# Tuning a minibinder against a Thermotogota radical SAM protein

The target is a radical SAM protein from Thermotogota, or possibly one domain of it. The site is made mostly of loops: a stretch near the N-terminus with several hydrophobic side chains, and a more polar neighboring patch where a helix ends.

Target sequence: MNFSGWQRVSLVDYPKTISTVVFTSKCNFDCAYCHNPSLKTAQPATHSEAAILEYLARRHKQIDALVISGGEPSLRAEEIIGFCHRLKTALPNLLIKVDTNGSNPLFLQEGRDVFDYVAMDVKSLHYDRFSTTPFDTILQSLDLLDSYPRHEVRVTVYPPYLPETDFEELGRLLKDKRVRHVTLQQYRPVDDIPPYPAETLHTFATLLQTLGLETSLRT

Starting binder, 67 residues: GKNFKDGFLYFNKEQNEVLIKFGLEPDPFKSFEEIEELVLEAFEKFDGDEDKLKEIFDVIVEFLKEN

Predicted complex (target, then binder):
């Protein structure tokens, strides 16, 4: 397969590790906010698997990880997992991280042998505003995260999707799923919807920590 | 991290000495994005020189573990 974006060097996408980041286009969610809005739709895919492998092989002493992000990588699950198997064969010490919205549990189930780190978004307790994905599917993906020793759940705290009255229920759900790390993120304003005050995010982070969840806060 | 002050990131004295030795002197510390650009500069300047790249990248990896 080919990728629609490629950031050659990242110091932040794989924790404490120098990585390269590749991006797929298209997403099956229609979120009001998006971390990569240009990738929500189809984009030219100009970065070949061969070019990425050549770069990683040339830089194997300096770059220890590949991060696969984008729109939603799990839309191309079979191709990505096949690529990751070829990469691990050529570069046995390469670390691989994937970003996913959790809409495809099979991606996480079949990726167990090649993904070293999974970051899964959990956007709400009610997905109908931005997805046709049944919430039970998100729950199945959360169950599968437990099989990954290194994973995180990323929660963007967007008021229309995550009212304060849902904070405790979400926290208890993530605890019941044995989530190893929760990253709370302030949403980037996209319209006239004001973000929660920083105090609200700190209160939510404290709630998660009180439930026993390791928590990071990005404001 | 440990090396963050007044909105800037800092390499320690020993780390700075290595970077300066290779002409990669960091400007006043900013974001990880600027350090990413320094890494790309190192690749461009020292492509094929694995000993120099190793010295530089040992500094960057140490910095990441500290921050």
């Amino acid at each position: 397969m080919n990728f629609s974006g490629w950031q050659r060097v990242s110091l932040v996408d794989y924790p404490k590790t120098i990585s390269t980041v590749v991006f797929t286009s298209k997403c099956n969610f229609d979120c009001a906010y998006c971390h990569n809005p240009s990738l929500k739709t189809a984009q030219p895919a100009t970065h070949s698997e061969a070019a990425i492998l050549e770069y990683l092989a040339r830089r194997h002493k300096q770059i220890d990880a590949l991060v696969i992000s984008g729109g939603e990588p799990s839309l191309r699950a079979e191709e990505i997992i096949g690529f990751c198997h070829r990469l691990k064969t050529a570069l046995p010490n390469l670390l691989i991280k994937v970003d996913t919205n959790g809409s495809n549990p099979l991606f996480l189930q079949e990726g167990r042998d090649v993904f070293d780190y999974v970051a899964m978004d959990v956007k709400s307790l009610h997905y109908d505003r931005f997805s046709t994905t049944p919430f039970d599917t998100i729950l199945q993906s959360l169950d599968l995260l437990d099989s990954y020793p290194r994973h995180e759940v990323r929660v963007t705290v967007y008021p229309p999707y995550l009212p304060e009255t849902d904070f405790e229920e979400l926290g208890r759900l993530l605890k019941d799923k044995r989530v190893r790390h929760v990253t709370l993120q302030q949403y980037r304003p996209v319209d006239d919807i004001p973000p929660y005050p920083a105090e609200t995010l700190h209160t939510f982070a404290t709630l998660l920590q009180t439930l026993g969840l390791e928590t990071s806060l990005r404001t | 991290g440990k090396n963050f002050k007044d909105g800037f990131l800092y390499f320690n004295k020993e780390q700075n000495e290595v970077l300066i030795k290779f002409g990669l002197e960091p400007d006043p510390f900013k974001s990880f994005e600027e350090i990413e650009e320094l890494v790309l500069e190192a690749f461009e300047k020292f492509d094929g020189d694995e000993d120099k790249l190793k010295e530089i990248f040992d500094v960057i990896v140490e910095f990441l573990k500290e921050n």

Nothing here has been tested at the bench, so the structures and all effects on binding are model predictions.

The binder's helix 2 lies along target residues V9 to V12, while its helix 3 covers target K16 to I18 and reaches Q62. Each mutant is built from, and compared with, the best design so far, called the incumbent. All changes are in the binder.

## Helix 2 and the start of helix 3

F43V with E50R is predicted to impair binding severely. In the incumbent, F43 nestles among target V9, R59, Q62 and I63, and E50 hydrogen-bonds to Q62. The mutant cannot be placed reliably on the target. Valine may leave a gap, and arginine may be repelled by target R59, but the two effects cannot be separated.

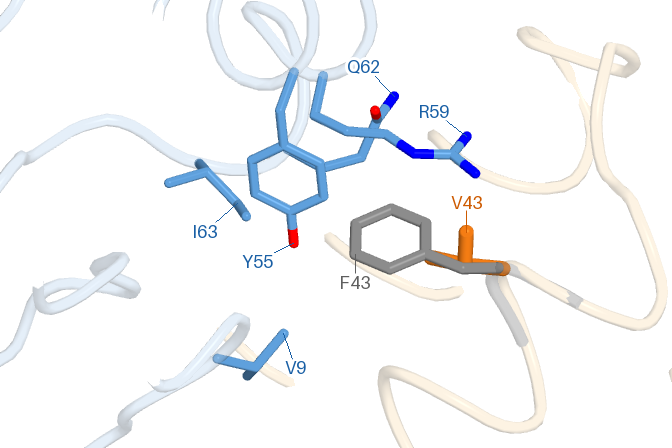
F43V laid onto the incumbent's pose near target V9, R59, Q62 and I63, with the old side chain gray, the new one orange and target residues blue. The close-ups each come from a single predicted structure, whose polar contacts are dashed; the text counts only contacts that most of the models share.

E36A leaves predicted affinity about the same. The glutamate lies against target V9, S10 and L11 and hydrogen-bonds to the L11 backbone, whereas alanine reaches only V9. That bond appears dispensable in this design. As with every tie, the incumbent stays.

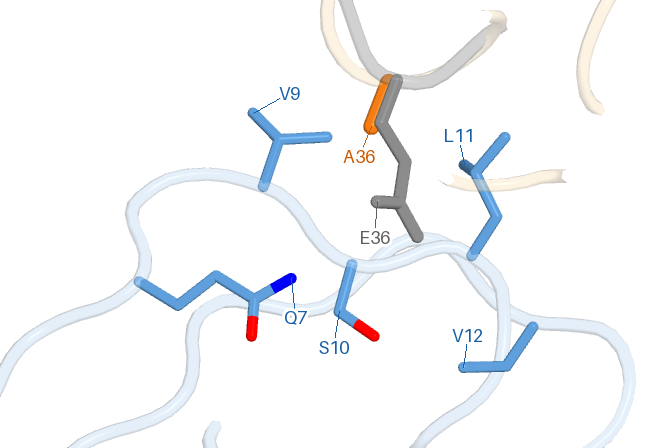
E36A beside target V9, S10 and L11.

For F43Y with E50L, predicted affinity is far lower, and no dependable pose emerges. Tyrosine adds a hydroxyl to the ring that sits between target V9 and I63, while leucine cannot make E50's hydrogen bond to target Q62. Either could be responsible.

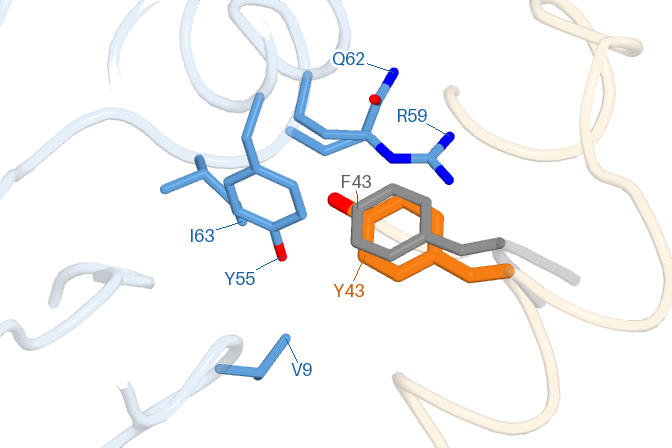
F43Y among target V9, R59, Q62 and I63.

F32L is predicted to bind about as well as the incumbent. Phenylalanine touches target L11 and V12, and leucine keeps only V12, so a smaller hydrophobic side chain seems adequate here.

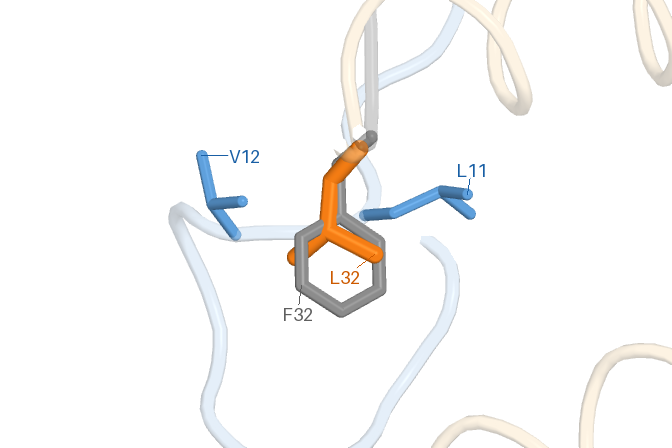
F32L next to target L11 and V12.

E36F with L40G is expected to reduce affinity sharply, and the mutant's placement is uncertain. Phenylalanine cannot reproduce the hydrogen bond to target L11 and may crowd that loop. Glycine removes a side chain that rests on target V9, and it also tends to destabilize helices.

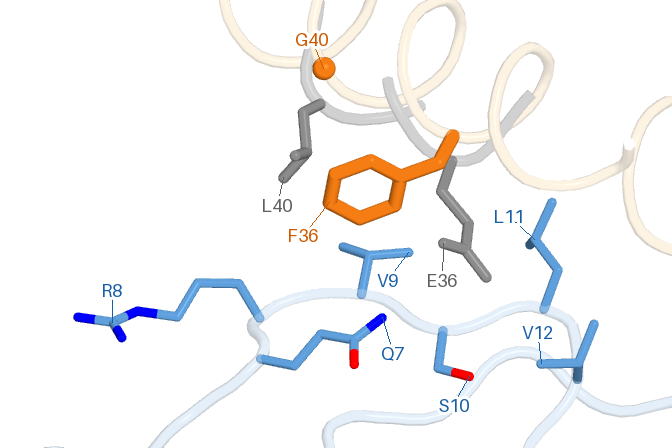
E36F and L40G along target Q7 to V12.

On its own, E36H is predicted to diminish binding greatly. Histidine touches target V9 and hydrogen-bonds to its backbone, but gives up S10 and L11. Alanine loses those contacts at no evident cost, so the likelier problem is fitting a rigid ring against this loop.

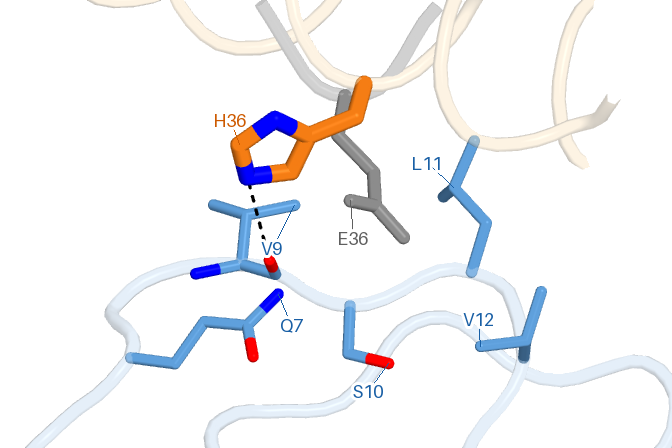
E36H beside target V9, S10 and L11.

F32Y is predicted to improve binding, and this mutant becomes the incumbent. Tyrosine rests on target L11 and V12 just as phenylalanine does, so its contacts alone do not explain the gain. Perhaps the hydroxyl suits a partly exposed position. In the new model, binder E36 also hydrogen-bonds to target Q7, and binder I60 reaches target L11.

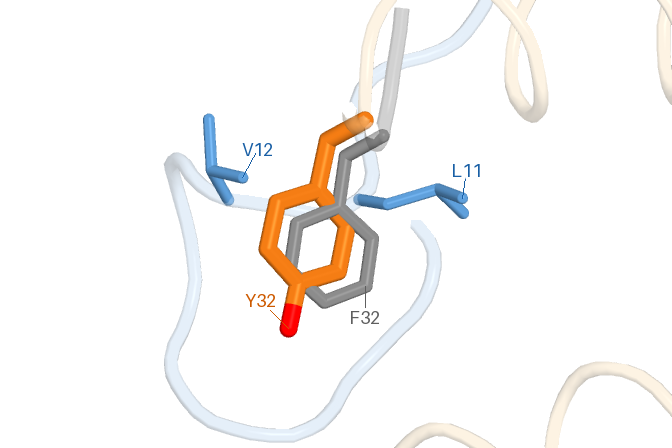
F32Y next to target L11 and V12.

## Both helices around target L11, I18 and Q62

Y32R with L53F is predicted to bind much worse. Arginine keeps target V12 but loses L11, and the ring at 53 only grazes target R59 and Q62, where leucine sits against Q62. Elsewhere, binder F43, E50 and I60 lose target V9, Q62 and L11, respectively. New backbone hydrogen bonds link binder F43 to target R59 and binder K65 to target K16, but apparently do not compensate for the disturbed packing.

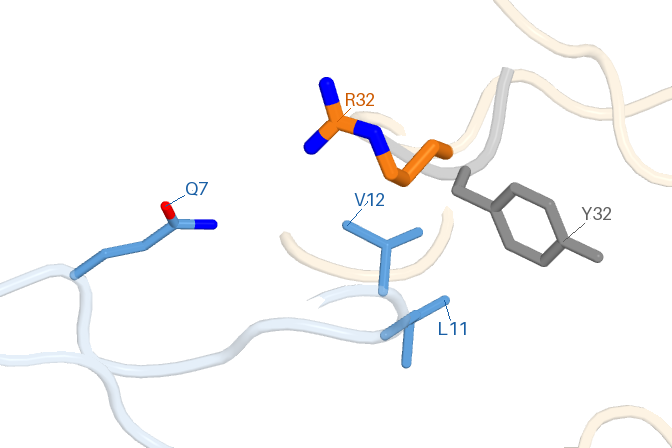
Y32R near target Q7, L11 and V12.

With E36Q and F57M together, predicted affinity is essentially unchanged, and neither is kept. Glutamine loses the hydrogen bond to target Q7 but preserves the packing and the bond to the L11 backbone, suggesting that the charge is not essential. Methionine stays on target Q62 while giving up phenylalanine's contact with I18.

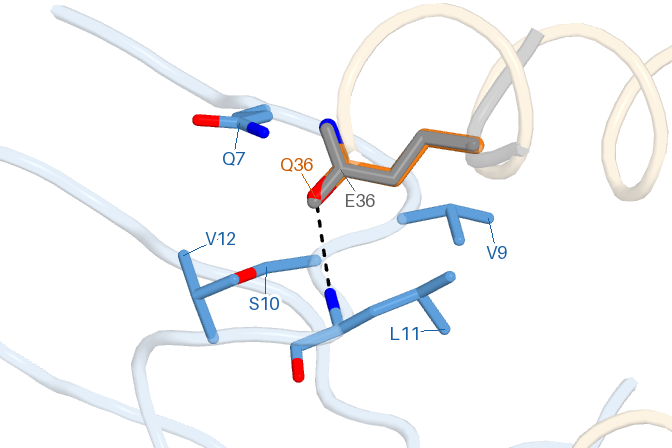
E36Q beside target Q7, V9, S10 and L11.

F4L with I56V makes no appreciable difference to predicted binding. Neither loop position 4 nor helix 3 position 56 touches the target consistently, before or after, which fits a neutral result for these conservative changes.

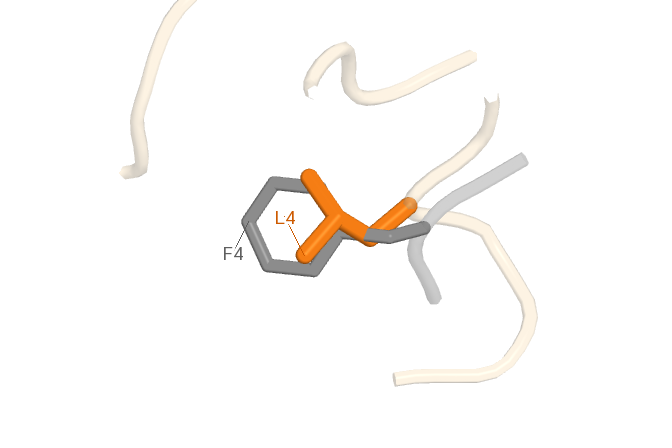
F4L, with no target residue close enough to draw.

Pairing I35Q with L64F is expected to reduce affinity substantially. Both original side chains contact target L11. Glutamine finds no stable partner, and phenylalanine retains only target K16 and T17. Binder Y32, E36 and I60 also lose their packing against target V12, V9 and I18, respectively. Uncovering L11 from both helices is a plausible cause, though neither change is isolated.

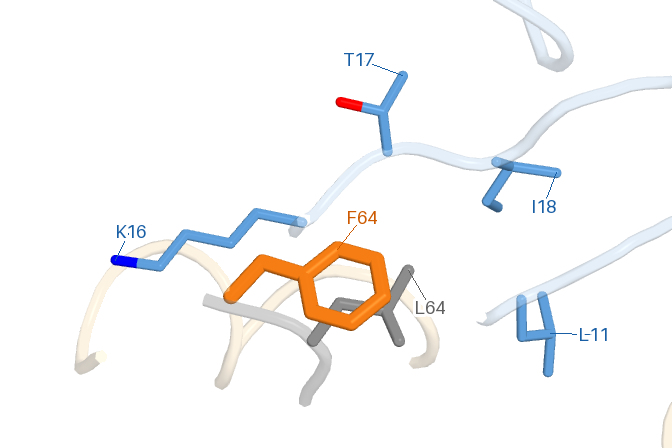
L64F near target L11, K16, T17 and I18.

L53F with I60L gives a far lower predicted affinity. F53 still meets target Q62, but binder E50 loses its hydrogen bond to that residue. Isoleucine at 60 bridges target L11 and I18, whereas leucine merely brushes I18. Side-chain shape may therefore matter at 60, although L53F appears in two badly impaired mutants and could contribute.

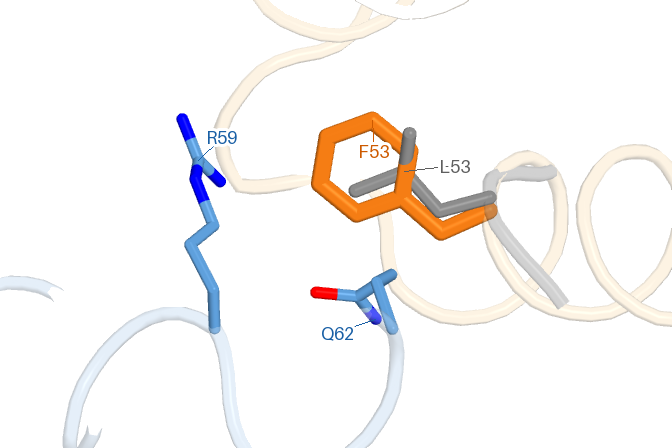
L53F beside target R59 and Q62.

E36S is predicted to impair binding. Serine touches only target V9, dropping the hydrogen bonds to Q7 and L11, and binder I60 slips off target L11. Alanine is tolerated with the same lone contact, so the difference may lie in serine's weaker helix preference, or in this incumbent having the Q7 bond to lose.

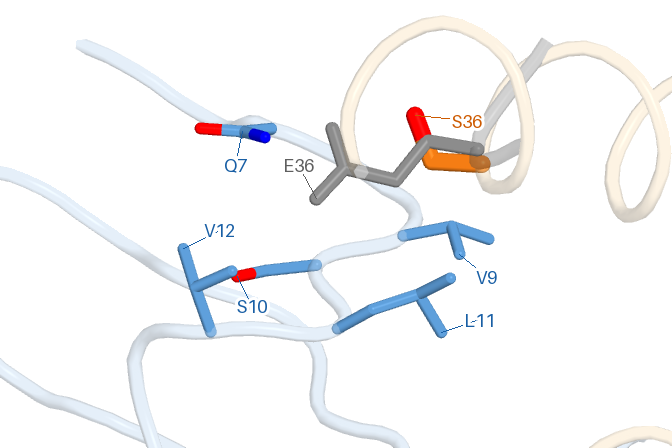
E36S beside target Q7, V9, S10 and L11.

## Helix 3 and the hydrophobic patch

I60S alone is predicted to diminish binding strongly. Isoleucine covers target L11 and I18, while serine hardly reaches I18. A small polar group probably leaves a gap over two greasy side chains, and here the loss can be assigned to position 60.

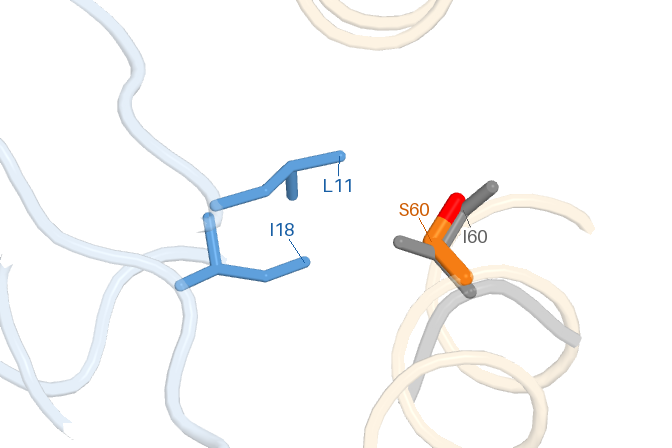
I60S facing target L11 and I18.

With L64E, predicted affinity is much lower. Leucine lies against target L11, K16 and T17, but glutamate holds no lasting contact, not even a salt bridge to K16. Binder F63 takes up K16 and T17, while binder I60 loses target L11 and I18 and binder F43 loses target V9. A charge beside this hydrophobic patch seems to shift the whole interface.

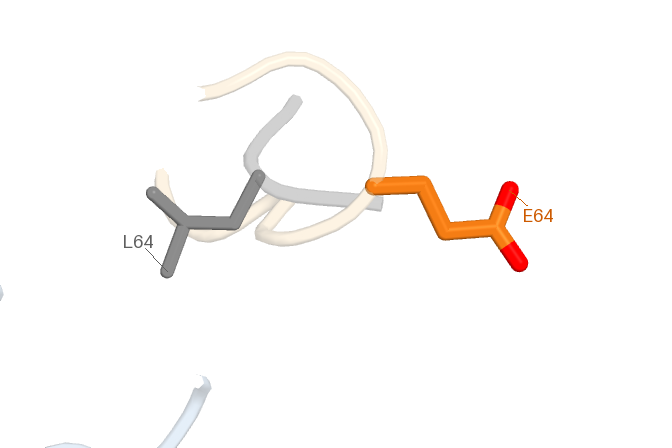
L64E, with the old binder laid onto the new pose and no target residue close enough to draw.

F43Y with I60K is predicted to bind far worse, and no trustworthy pose is found. Lysine puts a charge where isoleucine covers target L11 and I18, which is probably costly given the I60S result. Tyrosine alters the ring facing target V9 and I63, but it is never tried alone, so its share is unknown.

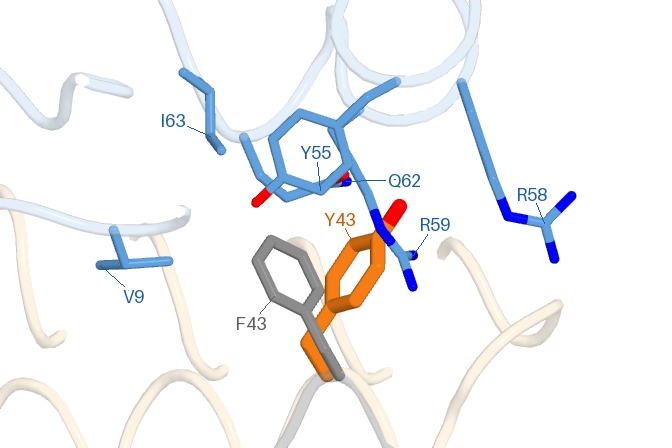
F43Y laid onto the incumbent's pose near target V9, R59, Q62 and I63.

## Helix 3 and positions outside the contact surface

F4R with F57M is expected to enhance affinity, and both changes enter the incumbent. Position 4 has no persistent target contact with either side chain, and methionine again keeps target Q62 while losing I18, so the contacts do not explain the gain. The earlier tie involving F57M hints at a role for R4, but that mutant also carries E36Q, so neither change can be credited.

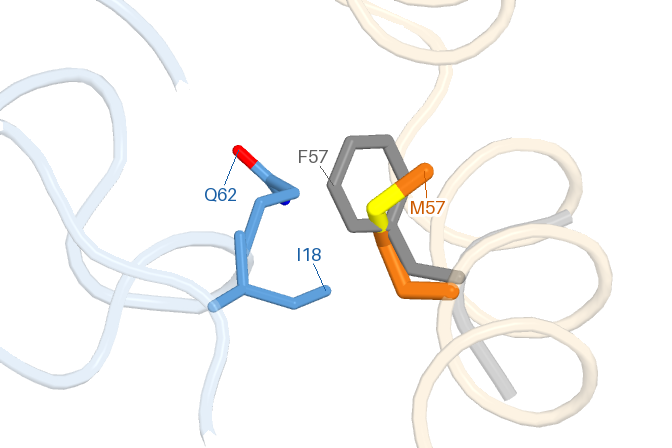
F57M near target I18 and Q62.

E33S leaves predicted binding about level, and is not carried forward. Although position 33 is on helix 2, neither glutamate nor serine engages the target steadily.

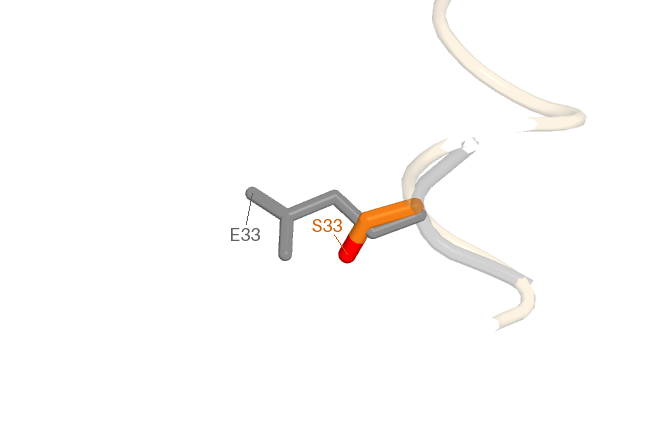
E33S, with no target residue close enough to draw.

## The whole interface

The best design overall carries F4R, F32Y and F57M. Its predicted affinity is higher than that of the starting binder, and its interface is modelled with confidence.

Final sequence: GKNRKDGFLYFNKEQNEVLIKFGLEPDPFKSYEEIEELVLEAFEKFDGDEDKLKEIMDVIVEFLKEN

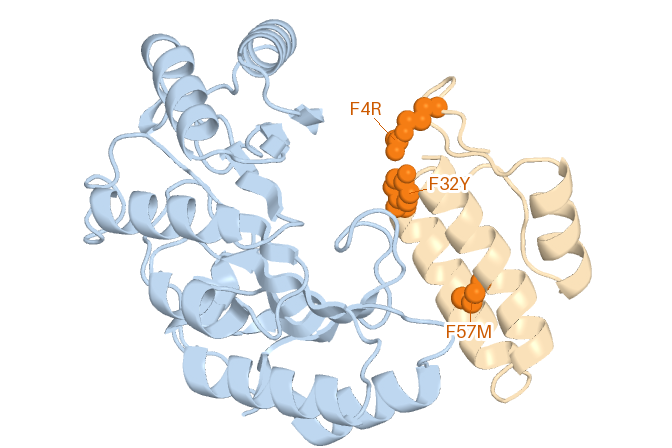
The final complex, with the target pale blue, the binder pale orange and the side chains changed by F4R, F32Y and F57M as orange spheres.

The predictions favor a binder that covers target V9, L11, V12 and I18 with well-fitted hydrophobic side chains. The clearest evidence is for binder I60 and L64, where single polar or charged replacements sharply lower predicted affinity. I35 joins them around target L11, while V39, L40 and F43 cover target V9, although these positions are never changed singly. Tyrosine is the preferred residue among those tried at 32.

At binder position 36, the predictions favor keeping glutamate, which hydrogen-bonds to the target's loop backbone. Glutamine and alanine appear tolerable in the designs that carry them, whereas serine and especially histidine do not. On the polar side, the best design retains D47's salt bridge to target R59, with E50, L53 and M57 meeting target Q62.

The changes to avoid are polar or charged groups over the hydrophobic patch and rings at 36. On the weaker evidence of paired changes, the predictions also discourage phenylalanine at 53 or 64, glycine at 40, and replacing F43 and E50 together.